# Nanobody mutations at the surface of TssJ

The target is TssJ, a lipoprotein of the bacterial type VI secretion system, from an unclassified Variovorax; the sequence may cover only one domain. The site consists mostly of loops rich in charged residues, together with a phenylalanine-bearing helical stretch and a few strand residues.

Target sequence: MTTVAVSLTAGPDANPDARGRASPLTVRVYALKSPGPFEGADFFSLFEKDQATLGAELVQREEVLLRPGESKKLDFNLPPDAKAIGVMAAFRDLDRARWREVRPVTTGKAQSLDVLLGARQMRIDAK

Starting nanobody (VHH): DVQLVESGGGLVQPGGSLRLSCAASESIAGVYLMAWYRQGPGEQRELVAVITLSRRTYYADSVKGRFTISRDNAKNMVYLLMSNLRPEDTAVYYCNRDFEPPWGQGTQVTVSS

The two are predicted to dock like this:
């Protein structure tokens, strides 16, 4: 088993609307056998049809809604063939957003990922 | 509350064209995402097309090459130009902003010979 703890934190300025007001942000976390299909997909294919888009590479899927300033934790107990964690966020300003990132996971090791969600970008810090 | 009013639907023969319009009660000039959805009889609502504020577009595979979404921010309007229509395009079409409620009443498109 591979244990991965994912901490998701939305900043106070997360996902602003056109008037600059921060707004709730949908975040999905995928456990994947390989990152290729996730990295190659366009946003709307993932957003609307993620299971079909990821196919056999998808091991586990979690979705949360984060309000600005909110933090949530997800715990994954994964089979050995899960090799990556992919994160996407449904930013309103898709033209400018960095809405996707992926990190490898090491089979059989306990790991932590901190996902930081700002106005138009995410960053994953591995521990 | 934002109201979205769809129009331009009707009965059309296969291969025909229609232009759907969406009038918004509030300005769309600052709205990042405008979209068209459709819902056929007994089906779930499905995404058809999206246009961003910078006018980048996305289309469902079933309509790609046949449908064109556009937005006129000055007139507060969103359009869906539908060409080469097929019977399977028969549905109620809904305009949407930012993928959020509320939904309008929609406009019926029926493609039948």
């Amino acid at each position: 088993m591979t244990t991965v703890a994912v901490s998701l934190t939305a900043g106070p300025d997360a996902n602003p609307d056109a008037r600059g007001r921060a707004s709730p942000l949908t975040v999905r976390v995928y456990a994947l056998k390989s990152p290729g299909p996730f990295e190659g997909a366009d946003f709307f294919s993932l957003f609307e049809k993620d299971q079909a888009t990821l196919g056999a590479e998808l091991v586990q899927r979690e979705e949360v809604l984060l309000r600005p300033g909110e933090s949530k934790k997800l715990d994954f107990n994964l089979p050995p063939d899960a090799k990556a964690i992919g994160v996407m966020a449904a930013f309103r300003d898709l033209d400018r957003a960095r809405w996707r990132e992926v990190r490898p996971v090491t089979t059989g090791k306990a790991q932590s990922l901190d996902v930081l969600l700002g106005a138009r970008q995410m960053r994953i810090d591995a521990k | 509350d934002v109201q979205l009013v769809e129009s331009g639907g009707g009965l059309v023969q296969p291969g025909g064209s229609l232009r759907l319009s969406c009038a918004a009660s509030e300005s769309i000039a600052g709205v990042y995402l405008m979209a068209w959805y459709r819902q056929g009889p007994g089906e779930q609502r499905e995404l058809v097309a999206v246009i961003t504020l910078s006018r980048r577009t996305y289309y469902a595979d079933s309509v790609k090459g046949r449908f064109t979404i556009s937005r006129d921010n000055a007139k507060n309007m969103v359009y869906l130009l539908m060409s080469n229509l097929r019977p399977e395009d028969t549905a109620v079409y809904y305009c949407n902003r930012d993928f959020e409620p509320p939904w309008g009443q929609g406009t019926q498109v029926t493609v039948s010979s």

Residues are numbered sequentially along each chain, without an antibody numbering scheme. Nothing here is measured: the structures are predictions, and every statement about binding derives from them. All mutations are in the nanobody, which begins without a reliable placement on TssJ.

## The CDR1 and CDR2 loops

Trial 1 changes Tyr32 to Asp and Leu53 to Ile, and the variant is inferior by the score to the starting design. Neither sequence docks convincingly, so contacts cannot explain the difference. Both mutations are dropped.

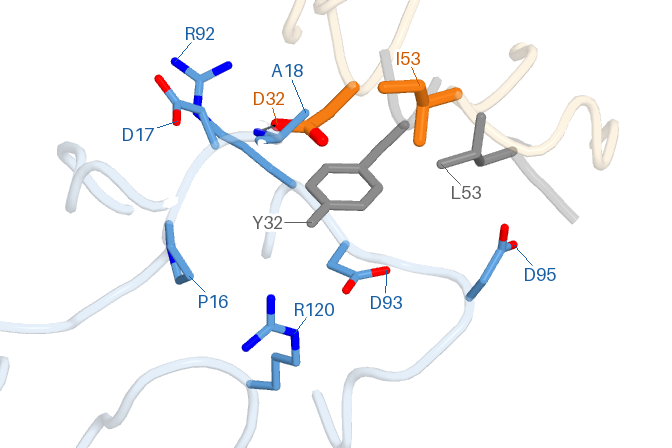
Tyr32 to Asp and Leu53 to Ile near target Asp17, Arg92 and Asp95, with old side chains gray, new ones orange and target residues blue. The close-ups each come from a single predicted structure, whose polar contacts are dashed; a bond that most other predictions lack is treated as absent in the text.

Trial 2 changes Leu33 to Thr, and predicted affinity rises. The nanobody now takes a defined position, with Thr33 grazing target Arg92 and Leu94. So light a contact explains little, but a smaller, polar side chain may fit here more easily than leucine. Thr33 is carried forward.

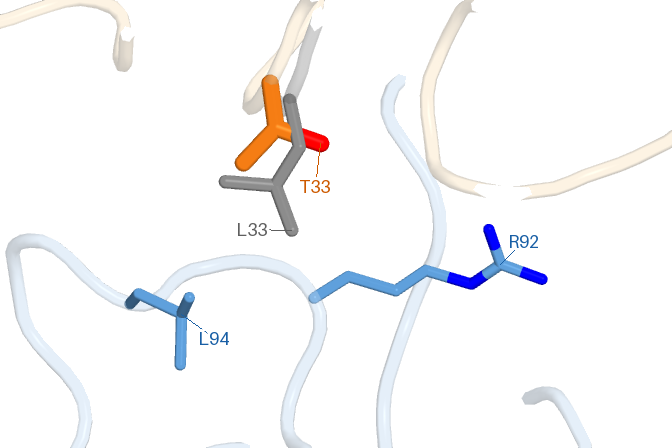
Leu33 to Thr beside target Arg92 and Leu94.

## Around the target's helical stretch and Arg92

In trial 3, Ser54 to Gly and Phe99 to Leu together strengthen the modelled interaction. Gly54 gives up the serine's side-chain hydrogen bond to target Asp95 but keeps the backbone one. Phe99 lay against target Phe44, whereas Leu99 also reaches Phe47, perhaps because a branched aliphatic group settles more readily among these rings. Both mutations stay, though their contributions cannot be separated.

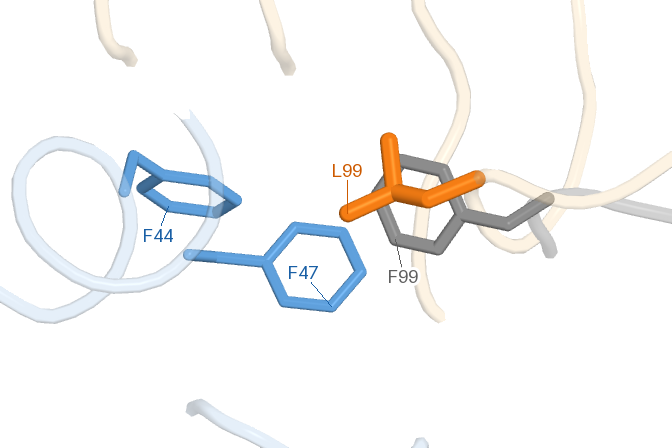
Phe99 to Leu beside target Phe44 and Phe47.

Trial 4 pairs Val50 to Leu with Glu100 to Trp, giving what is expected to be a much weaker binder than the best design so far. Val50 had rested on target Phe44 and Glu100 had formed a salt bridge with target Arg92; the variant has no dependable binding mode. Added bulk at either position could be responsible, and neither mutation is kept.

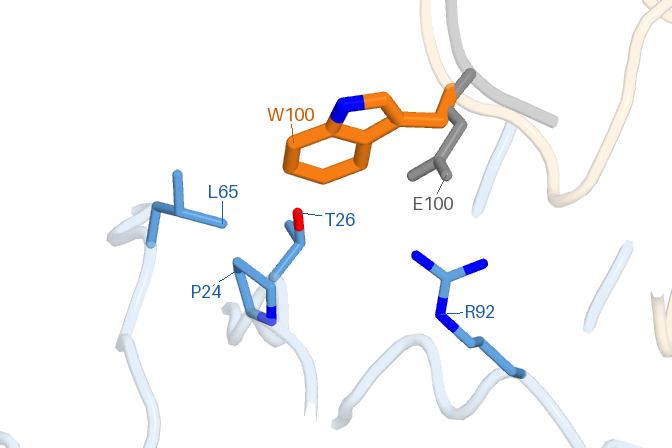
Glu100 to Trp among target Pro24, Thr26, Leu65 and Arg92.

Trial 5, Val31 to Ile, leaves predicted affinity about level. Valine made no lasting contact, and isoleucine only brushes target Ala18. Nanobody Arg97 also comes close to the like-charged target Arg92. The mutation is not adopted.

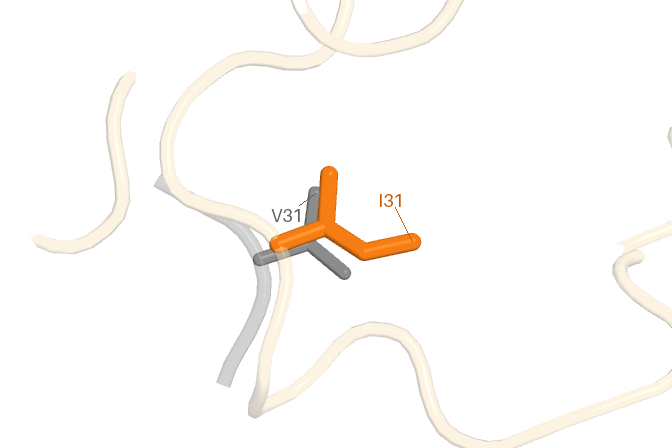
Val31 to Ile, with no target residue near enough to draw.

Trial 6 changes Arg56 to Lys and Glu100 to Tyr, and the predicted effect is negative. Lys56 retains the positive charge but trades arginine's salt bridge with target Asp95 for a glancing contact. Tyr100 loses the salt bridge to target Arg92 and only skims that residue and Thr26. The uncompensated loss of ion pairs is a plausible cause, and both mutations are discarded.

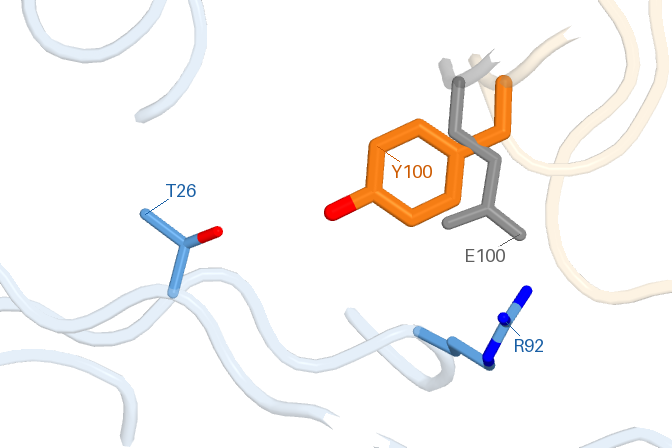
Glu100 to Tyr beside target Thr26 and Arg92.

## CDR2 and its surroundings

With Val50 to Ile and Thr52 to Pro in trial 7, predicted affinity falls sharply. Val50 had contacted target Phe44, and Thr52 had both packed against and hydrogen-bonded to target Asp95. The variant cannot be placed reliably. Proline lacks a hydroxyl and constrains the backbone, while isoleucine adds bulk, so either may be at fault. Neither is retained.

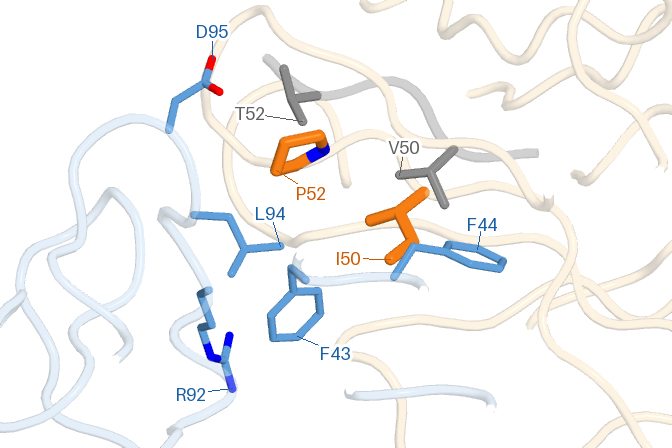
Val50 to Ile and Thr52 to Pro near target Phe44, Leu94 and Asp95.

Trial 8 combines Gly30 to Glu, Val31 to Ile and Tyr58 to Phe, and is superior by the score. Where Gly30 just reached target Ala18, Glu30 lies against Arg19 and forms a salt bridge with it. Phe58 keeps the tyrosine's contact with target Phe44 and adds Asp42. Ile31 has no persistent contact, and nanobody Arg97 again approaches target Arg92. Because Ile31 alone was neutral, the gain probably comes from one or both of the others. All three enter the best design so far.

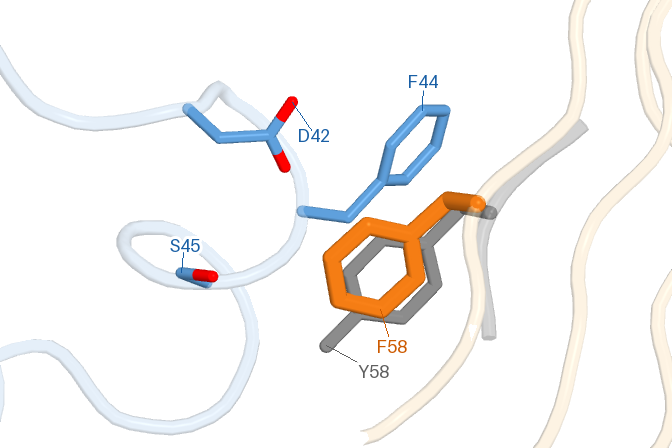
Tyr58 to Phe near target Asp42, Phe44 and Ser45.

In trial 9, Val50 to Thr and Arg56 to Ile make the modelled interaction far weaker. No clear docking arrangement remains. Threonine puts a hydroxyl where valine met target Phe44, and isoleucine cannot replace arginine's salt bridge to target Asp95. Either mismatch could matter, and both mutations are rejected.

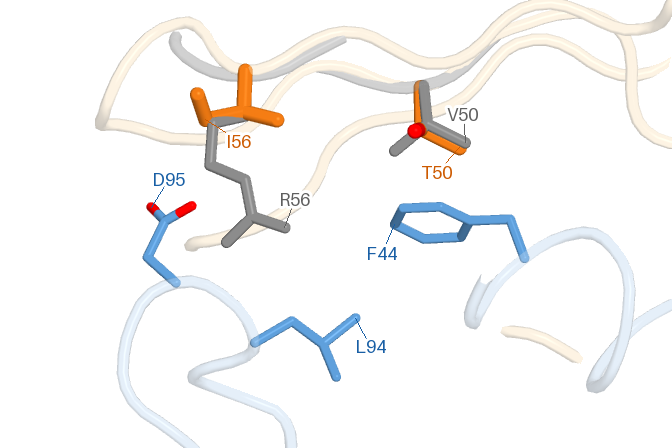
Arg56 to Ile and Val50 to Thr, overlaid on the earlier design's pose near target Phe44, Leu94 and Asp95.

Trial 10 changes only Thr52 to Ile, with a strongly negative predicted effect. The model no longer settles on a position for the nanobody. Isoleucine is branched like threonine, but is larger and cannot hydrogen-bond to target Asp95 through its side chain. This suggests that a small hydroxyl-bearing residue suits the position, and Thr52 stays.

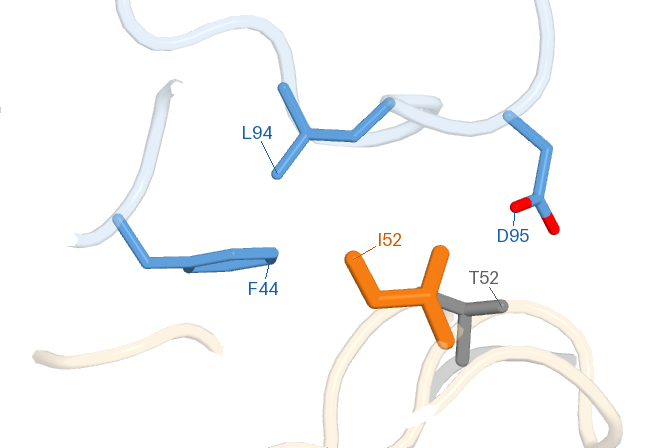
Thr52 to Ile, overlaid on the earlier design's pose near target Phe44, Leu94 and Asp95.

## CDR1 and the target's charged loops

Trial 11, Tyr32 to Leu with Arg56 to Gly, is far inferior by the score. Tyr32 had lain against target Asp17, Ala18, Arg92 and Asp93 and hydrogen-bonded to Arg120. Leucine has neither the ring nor the hydroxyl, and glycine removes the salt bridge to target Asp95. The docking becomes uncertain, and both mutations are dropped.

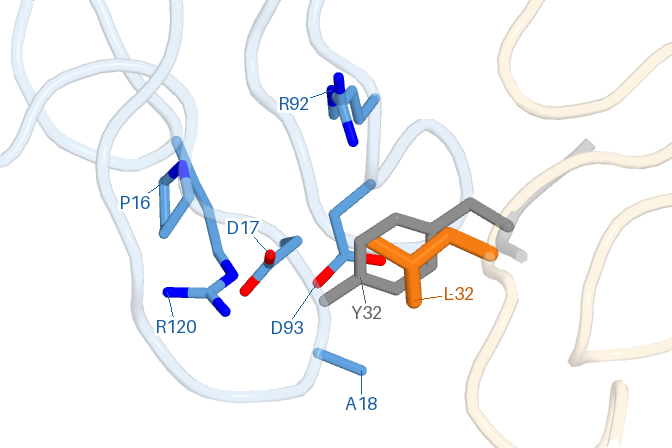
Tyr32 to Leu near target Asp17, Ala18, Arg92, Asp93 and Arg120.

Trial 12 changes Tyr32 to Arg and returns Phe58 to Tyr; this is expected to be a much weaker binder. The complex is too uncertain to assign contacts. Tyr58 was compatible with docking earlier, making Arg32 the likelier cause, possibly because it replaces a flat ring with a positive charge near target Arg92 and Arg120. Neither is kept.

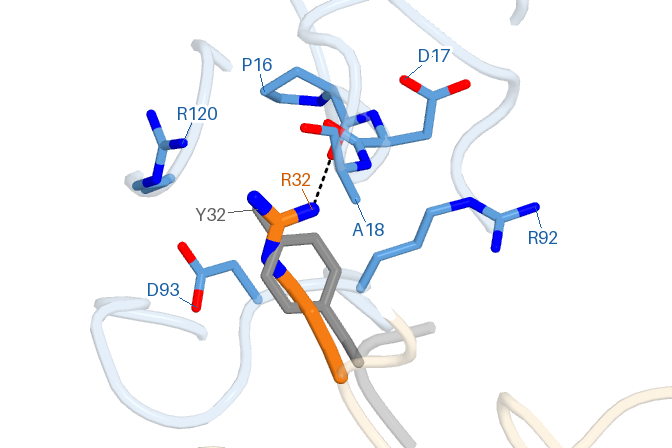
Tyr32 to Arg near target Asp17, Arg92, Asp93 and Arg120.

Trial 13 introduces Glu30 to Gly, Thr33 to Asn and Glu100 to Tyr, and predicted affinity falls. Gly30 forfeits the salt bridge with target Arg19 and merely grazes Ala18. Tyr100 forfeits the one with target Arg92, making only faint contact with Thr26 and Ala90. Asn33 gains a hydrogen bond to the Arg92 backbone, which apparently does not offset these losses. The set is discarded.

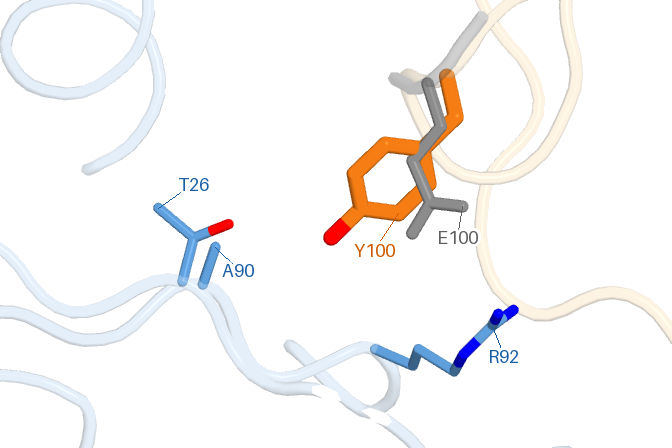
Glu100 to Tyr near target Thr26, Ala90 and Arg92.

Trial 14 tests Thr33 to Asn alone, and the score is essentially unchanged. The hydrogen bond to the target Arg92 backbone again replaces threonine's light contact with Arg92 and Leu94, so a new hydrogen bond need not bring a net gain. The result also points to the other mutations as the cause of the decline in trial 13. Thr33 remains.

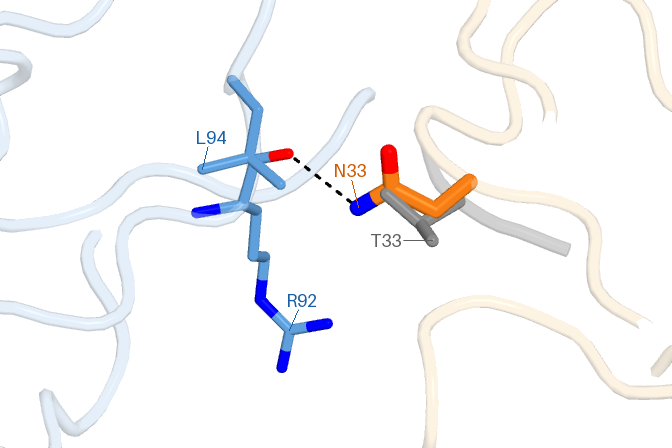
Thr33 to Asn beside target Arg92 and Leu94.

In trial 15, Tyr32 to Arg, Thr52 to Ile and Arg56 to Leu greatly weaken the modelled interaction. They remove the tyrosine that spanned the target loops, along with the threonine and arginine that engaged target Asp95, and no credible placement is found. Ile52 alone already had this effect, so the trial says little about the other two. None is adopted.

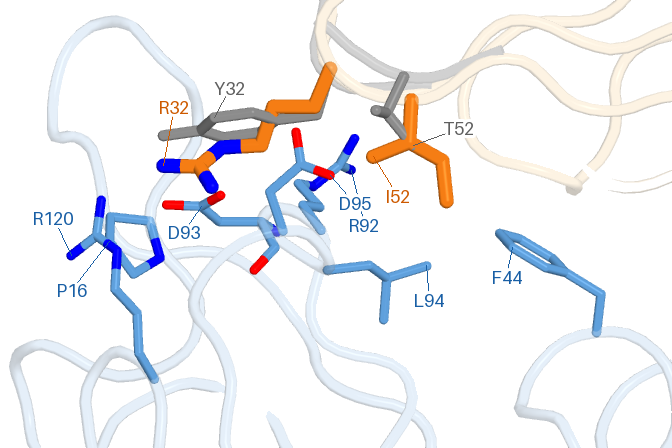
Tyr32 to Arg and Thr52 to Ile, overlaid on the earlier design's pose near target Arg92, Asp93, Asp95 and Arg120.

## The CDR3 loop

Trial 16 changes Glu100 to Tyr and Pro101 to Gly, and the predicted effect is positive. In place of the salt bridge to target Arg92, Tyr100 now packs against Thr26 and Arg92 and hydrogen-bonds to the backbones of Thr26 and Ala90. Nanobody Asp98 gains a backbone hydrogen bond to target Arg92, while Leu99 leaves Phe47 for Phe43 and Ala90. Position 101 has no stable contact before or after. Since Tyr100 made only marginal contacts when followed by proline, glycine may free the loop to seat the ring, although Gly101 is not tested alone. Both mutations are carried forward.

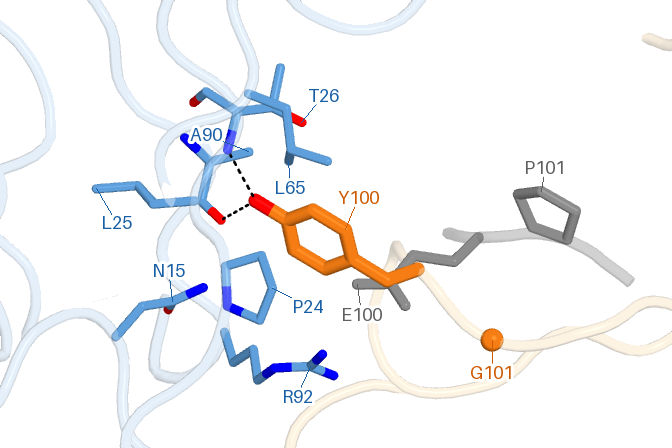
Glu100 to Tyr and Pro101 to Gly near target Thr26, Leu65, Ala90 and Arg92.

Trial 17 reverts Glu30 to Gly and Leu99 to Phe, and predicted affinity drops steeply. Gly30 only brushes target Ala18 and Arg19, without the salt bridge. Phe99 keeps the contacts with target Phe43, Phe44 and Leu94 but exchanges Ala90 for Phe47, and nanobody Asp98 loses its backbone hydrogen bond to Arg92. The larger ring may displace CDR3, though the lost ion pair could matter as much. Both are rejected.

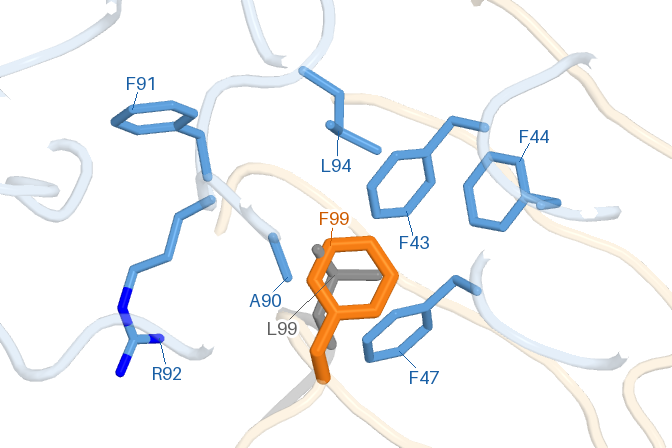
Leu99 to Phe among target Phe43, Phe44, Phe47, Ala90 and Leu94.

## The interface as a whole

The best design overall is that of trial 16. It is far superior to the start by the score, and its interface is predicted with moderate confidence.

Final nanobody: DVQLVESGGGLVQPGGSLRLSCAASESIAEIYTMAWYRQGPGEQRELVAVITLGRRTFYADSVKGRFTISRDNAKNMVYLLMSNLRPEDTAVYYCNRDLYGPWGQGTQVTVSS

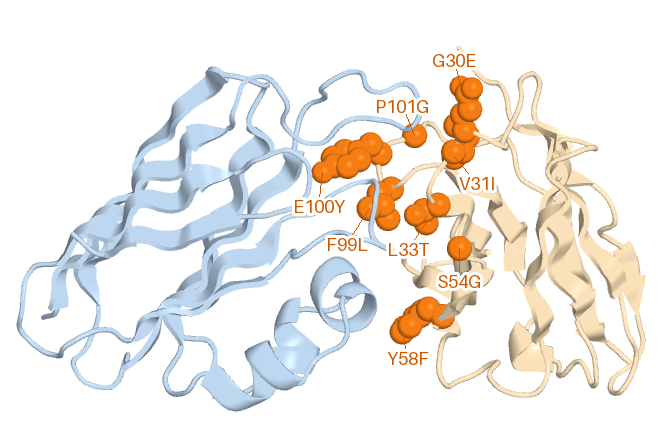
The final complex, with the target pale blue, the nanobody pale orange and side chains that differ from the start as orange spheres.

Around target Phe43 and Phe44, the predictions favor nonpolar side chains, supplied by nanobody Val50, Phe58, Leu99 and framework Leu47. Framework Tyr37 hydrogen-bonds to the nearby target Glu48. At target Asp95 they favor a small hydroxyl at nanobody position 52 and arginine at 56, while Gly54 bonds through its backbone.

Across the charged loops, the models favor tyrosine at nanobody position 32, reaching target Arg120, and glutamate at 30, facing Arg19. Position 33 accepts a small polar residue. Target Arg92 is met by a salt bridge from nanobody Asp98 and by the ring of Tyr100, which is favored when followed by glycine.

The predictions argue against leucine at nanobody position 33, isoleucine at 52, and giving up a salt bridge without new contacts in return. They also discourage replacing Tyr32, Val50 or Arg56, or restoring phenylalanine at 99, although those changes are seen only alongside other mutations.